Designing a minibinder against shikimate kinase

The target is shikimate kinase from Parabacteroides distasonis.

Target sequence: MKRVFLVGYMGAGKTTVGKELAKLAGLSFIDLDYYIEGRYHKAVSQIFAERGEEAFREIERNMLHEVAEFEDVLISTGGGAPCFFDNMEFMNASGTTVYLKVSVEELAKRLELCKHTRPVLKGRSGEELRAFIAESLEKRNPFYTKASITFDAEKMLTESDVHDISNALMKIL

Starting binder sequence: MSRIKKVFKKAFEEFKEDPDKDSEDAYEFALFFIDNFGGLLETKEEKKLLHELIAEFLRYAKENGLDDFLKFQ

The predicted pose of the binder on its target:
Amino acid sequence: MKRVFLVGYMGAGKTTVGKELAKLAGLSFIDLDYYIEGRYHKAVSQIFAERGEEAFREIERNMLHEVAEFEDVLISTGGGAPCFFDNMEFMNASGTTVYLKVSVEELAKRLELCKHTRPVLKGRSGEELRAFIAESLEKRNPFYTKASITFDAEKMLTESDVHDISNALMKIL
Amino acid sequence: MSRIKKVFKKAFEEFKEDPDKDSEDAYEFALFFIDNFGGLLETKEEKKLLHELIAEFLRYAKENGLDDFLKFQ
């Protein structure tokens, strides 16, 4: 019986690496945000807009507890989930936590190249947002570093890089 | 004006001006702010502000046909 939790900032590759690693390890892949959306029949953003952050984070905690009852799963968590309640302690007691570590500079670079975040990160608004991401990572780092495994995911530019990271992680799980 | 309101409003203006935006972009825009700004806000007022900004964005998405991800029946 094995449970793996991926933690890390948006853009660290949790979903991409998570899917490949789950395949290699024979685990079922669960994206916690998608799991929440399936259970509530609403987008996470809609739940957040209707109920606010505190209620959303309570739902997120409850759903994390629910998916942690499955066996042989790899769970990709949203970037904020590890930072609320006792979620990191819960995950460490329930399975193996992996922090996919990526520098602020590389995260910003990846997010600028992504179609969906490019408009947010360019220009002057991009400069302020990049500073806020750096502040966010600094504040979240104490939670992410509670993970059982910290893995350098800095080089993830190609499918070959994803395979290399996933194979390396497979060997140490 | 709080830092989150300033950053969000500027990003929202740039989103509105993007000619290539679609429903998937709107989904990711909202999620980006929930993931990156949630939990960093120290006051009730700032948390309420983020809540209201997301709601405003979703109303814009609905009014502009960028809301495929909101259509559950």

Every structure and every effect on binding described here is predicted by computation, not measured.

What happens when K6R swaps one positive side chain for another in the binder's first helix? The mutation is predicted to diminish binding. K6 forms a salt bridge with the target's E128. Arginine could in principle do the same, but the variant cannot be placed reliably on the target, so the cause is unclear. The starting design remains the parent sequence, the best so far and the base for the next step.

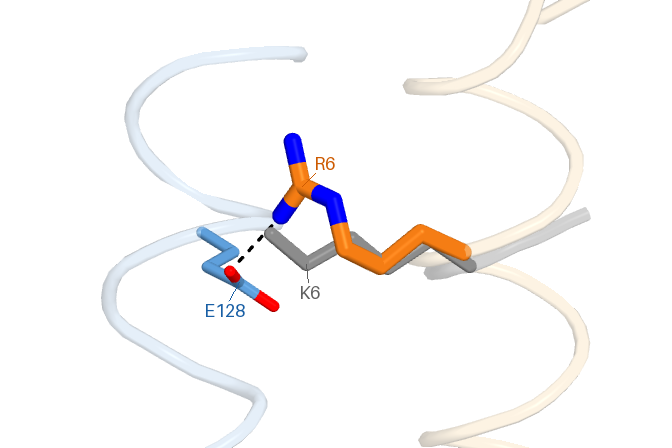
K6R beside target E128, with the old side chain gray, the new one orange and the target blue. These views use one predicted model apiece and draw its polar contacts as dashes; a bond that most other predictions lack is treated as absent in the text.

How does H51Q, in the third helix, fare? It is predicted to boost binding greatly and joins the parent sequence. Like histidine, glutamine hydrogen-bonds to the backbone of target A49 and rests against A49 and G52. Elsewhere, binder I34 reaches target F56 and binder K47 pairs with target E54, while binder G39 loses its backbone bond to target E53. The flexible amide may let the binder settle better, though its own contacts do not explain the gain.

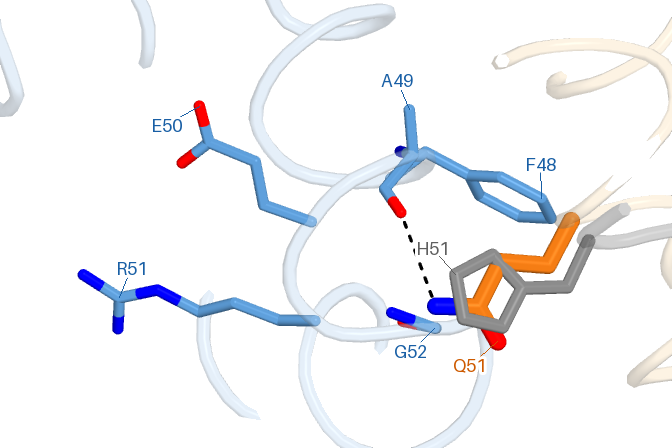
H51Q with target residues F48 through G52.

What about R3F and E14V in the first helix, with L40Y in a loop? Together they are predicted to boost binding, and all are kept. F3 gives up a salt bridge to target E135 to lie against E128, L129 and F132. V14 leaves target V120 and a salt bridge with R124 for H116 and P119, while Y40 adds a hydrogen bond to target R140. The binder also shifts, bringing its F15 and D18 onto target H116, so no single mutation can take the credit.

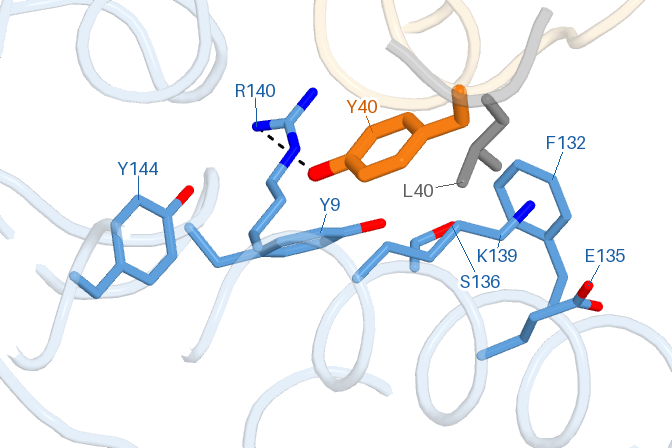
L40Y among target residues including F132, S136, K139 and R140.

What do D35W in the second helix and the loop mutations G39Y and F72S bring? This step is predicted to diminish binding sharply and is discarded. W35 keeps contact with target M10 and replaces a like-charge approach to D33 with a hydrogen bond. However, Y39 only grazes the target where glycine's backbone bonded to E53, and S72 loses phenylalanine's contacts with target E37 and H41 through A43. Added bulk or lost packing could be responsible.

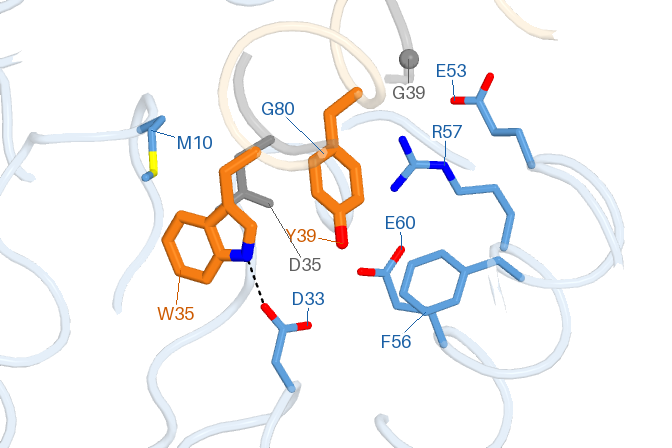
G39Y and D35W near target M10, D33, E53, R57 and G80.

Does it matter if Q51N shortens the binder's amide by one carbon? It is predicted to diminish binding severely, so glutamine stays. Asparagine retains the hydrogen bond to the backbone of target A49 but no longer meets F48 or G52. This suggests that reach matters here as well as hydrogen bonding.

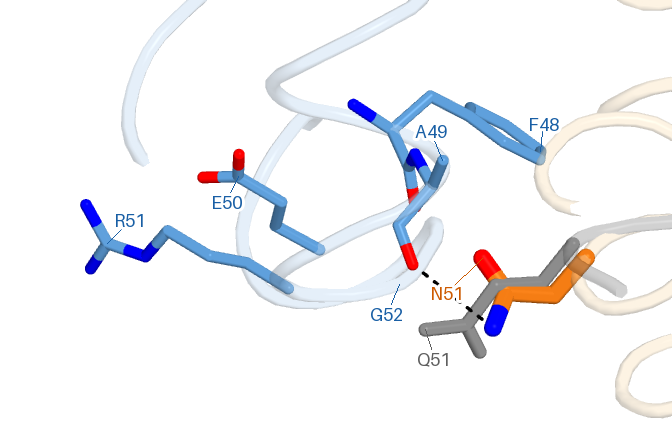
Q51N with target residues F48 through G52.

What if F3Y and F33Y add a hydroxyl to a ring in each of the first two helices? Predicted binding is about the same, and the parent sequence stands. Y3 stays on target F132 but leaves E128 and L129, while binder K10 picks up a salt bridge with E128, perhaps compensating. Neither ring at binder position 33 touches the target consistently.

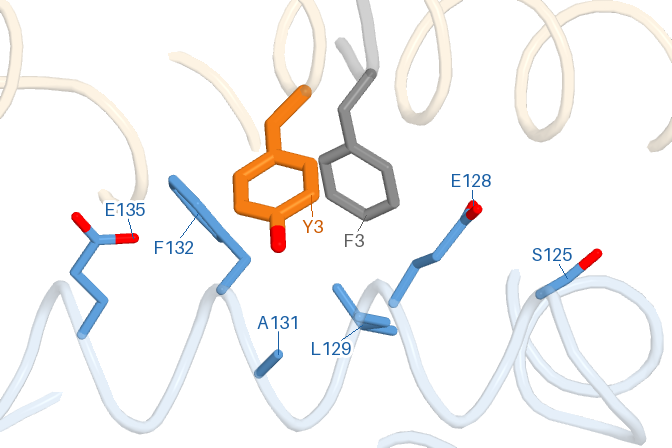
F3Y near target E128, L129, F132 and E135.

How do F33L and I34Y, neighbors in the second helix, perform? The pair is predicted to diminish binding greatly and is dropped. Binder position 33 still has no lasting contact. Isoleucine at 34 sits against target S45 and F48, whereas tyrosine meets V44, F48 and F56. Binder Y27, L31 and L58 all lose packing nearby, so the larger ring may be displacing them, though F33L could also disturb the fold.

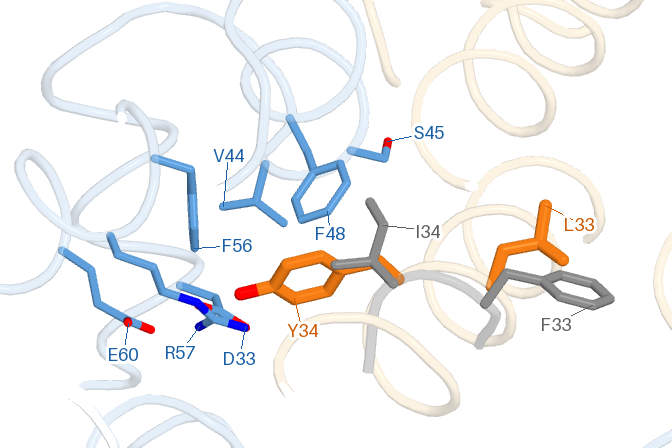
I34Y and F33L with target V44, S45, F48 and F56.

What comes of restoring arginine with F3R while making N36L in the second helix? This combination is predicted to boost binding and becomes the parent sequence. R3 forms salt bridges with target E128 and E135 while still touching F132. Where N36 merely brushed the target, L36 nestles against M10, L129 and I133, and its backbone bonds to S136. Both charge pairing and hydrophobic burial plausibly contribute.

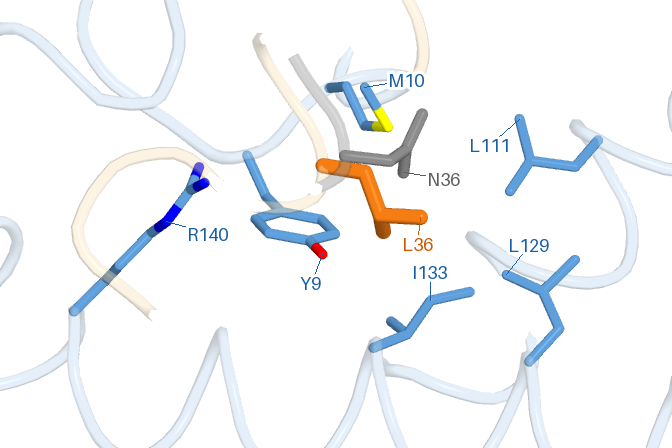
N36L among target residues including M10, L111, L129 and I133.

What is the effect of R3M, the loop mutation D18P and the second-helix mutation D25E? They are predicted to diminish binding, and none is kept. M3 touches target F132 but cannot form arginine's salt bridges. Binder D18 and D25 both paired with target K115 and lay against H116; now P18 has no stable contact and E25 only skims H116. Either patch could account for the decline.

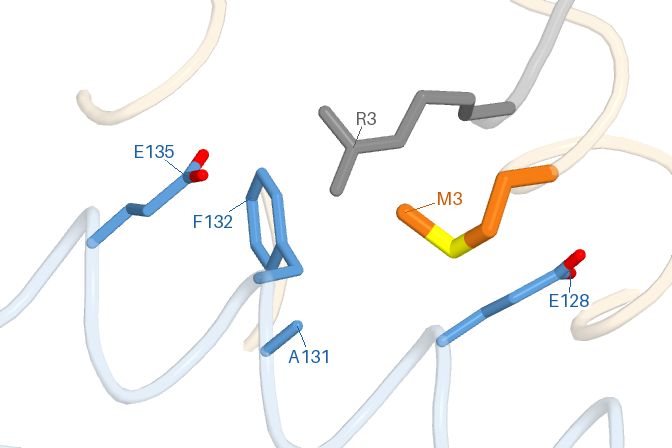
R3M with target E128, A131, F132 and E135.

How does the binder respond to Y27R in the second helix and Q51R in the third? Binding is predicted to hold roughly level, so the parent sequence is unchanged. R27 replaces tyrosine's hydrogen bond to target E37 with a salt bridge and also bonds to target Y34. The binder's R51 preserves the contacts with target A49 and G52 and adds a bond to the E50 backbone. That fits a preference for a long hydrogen-bond donor, though the extra contacts bring no net benefit.

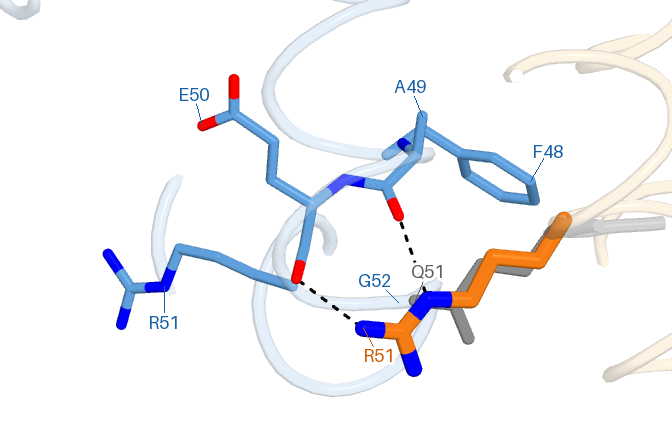
Binder mutation Q51R with target residues F48 through G52.

What happens when V14D puts an acid back in the first helix? Predicted binding hardly changes, and valine stays. D14 leaves target H116 and P119 for G123 and R124, forming a salt bridge with the latter. Binder F15 and D18 lose contacts at target K115 and H116, while binder D22, E24 and D25 gain some there. One arrangement seems to substitute for the other.

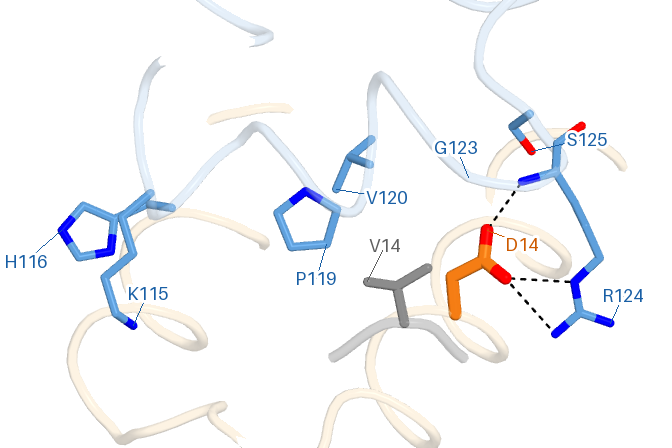
V14D near target H116, P119, G123 and R124.

And if D35L trades an acid in the second helix for a hydrophobic side chain? The mutation is predicted to diminish binding and is set aside. Both residues touch target M10, but in this parent sequence D35 also hydrogen-bonds to the backbone of target G79 and G80 and forms a salt bridge with R140. Leucine's side chain can do neither, which probably explains the cost.

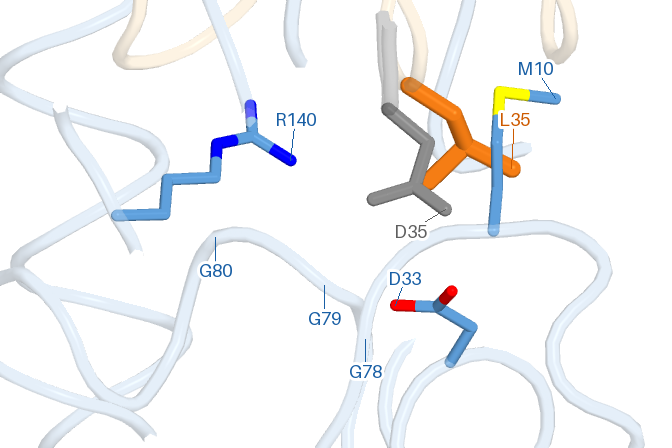
D35L with target M10, D33, G78 through G80, and R140.

Where do R3V and D25L lead? They are predicted to diminish binding drastically, and neither is carried forward. They remove the charges that paired binder R3 with target E128 and E135, and binder D25 with target K115. Those losses may matter, but the modelled complex is too uncertain to show what the new side chains do.

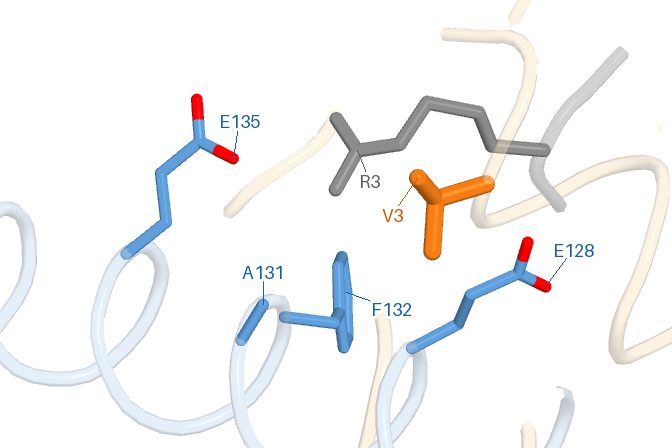
R3V with target E128, A131, F132 and E135.

What does F15S do in the first helix? On its own it is predicted to diminish binding greatly, so phenylalanine is retained. The ring lies against target H116, a contact serine does not maintain. Binder V14 also loses H116, and binder D18 loses its bonds to target K115 and H116. F15 appears to hold this whole stretch in position.

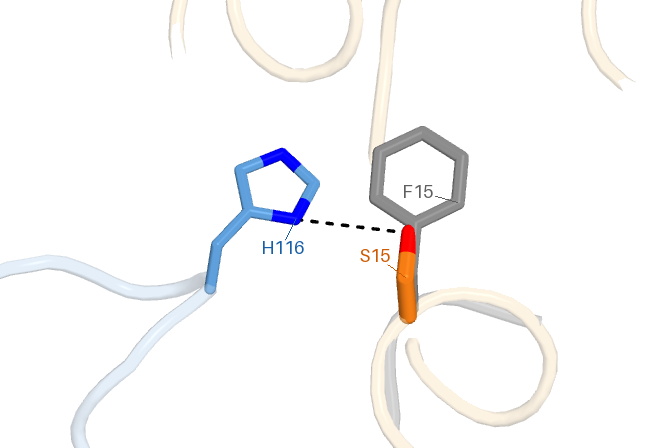
F15S beside target H116.

How does R3M behave alone? It leaves predicted binding essentially unchanged, and the parent sequence keeps arginine. Methionine loses the salt bridges but still lies along target E128 and F132, so packing by a long side chain may be enough. This points to D18P, D25E or their combination with R3M as the source of the earlier decline.

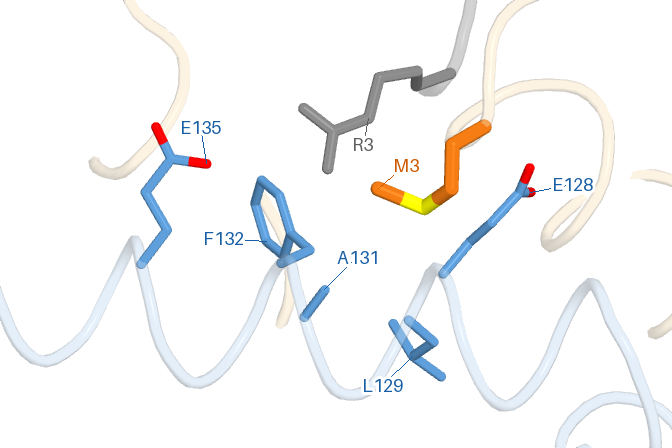
R3M near target E128, L129, F132 and E135.

What follows from L58K in the third helix and Q73M at the binder's end? The step is predicted to diminish binding and is not adopted. K58 keeps leucine's contacts with target S45 and Q46 and adds a hydrogen bond to S45, while position 73 has no persistent contact either way. Binder V7 loses target F132 and binder F69 loses target A43, but the contacts give no clear explanation.

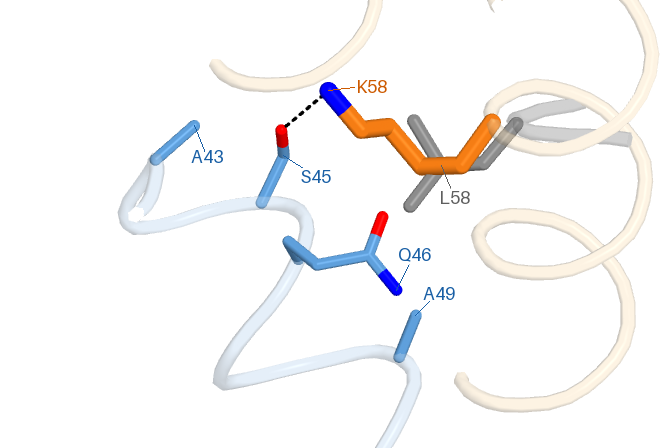
L58K with target A43, S45, Q46 and A49.

What if R3E reverses a charge in the first helix, alongside Y27M in the second? These mutations are predicted to diminish binding and are left out. E3 puts a negative charge close to target E128, where arginine had a salt bridge. M27 loses tyrosine's hydrogen bond and packing with target E37. Repulsion and lost contact may both play a part.

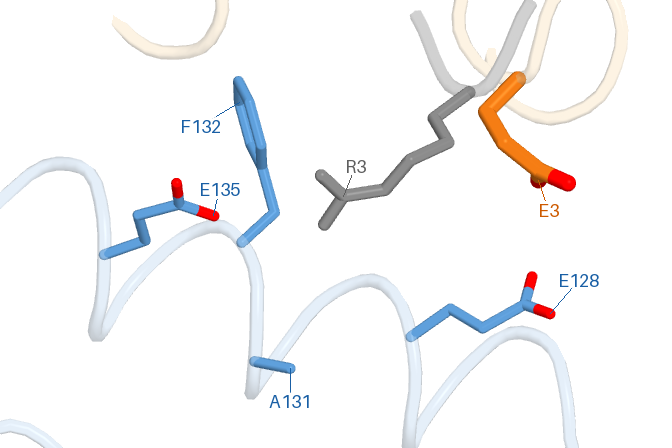
R3E with target E128, A131, F132 and E135.

The best design overall carries E14V, N36L, L40Y and H51Q. Together they are predicted to boost binding greatly over the start, with a confidently modelled interface.

Final binder sequence: MSRIKKVFKKAFEVFKEDPDKDSEDAYEFALFFIDLFGGYLETKEEKKLLQELIAEFLRYAKENGLDDFLKFQ

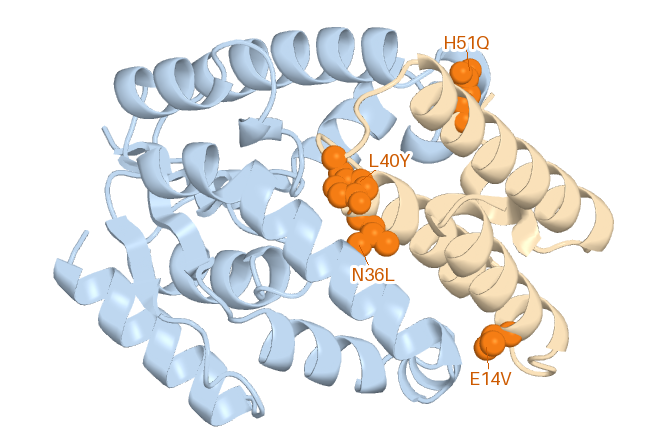
The whole final complex, with the target pale blue, the binder pale orange and side chains that differ from the start as orange spheres.

For this target, the predictions favor hydrophobic packing combined with well-placed polar groups. The clearest single-mutation evidence supports glutamine at binder position 51, reaching target A49 and G52; phenylalanine at 15, against target H116; and aspartate at 35, bonding to target G79, G80 and R140. Combined mutations also support leucine at 36 among target M10, L129 and I133, tyrosine at 40 along target F132 to K139, and aspartates at 18 and 25 near target K115.

Other binder positions look more forgiving: 3 accepts arginine or methionine, and 14 accepts valine or aspartate. The predictions argue against shortening 51, shrinking 15, making 35 hydrophobic or putting arginine at 6. Less certainly, since these came with other mutations, they also disfavor an acid at 3 and bulky rings at 34 or 39.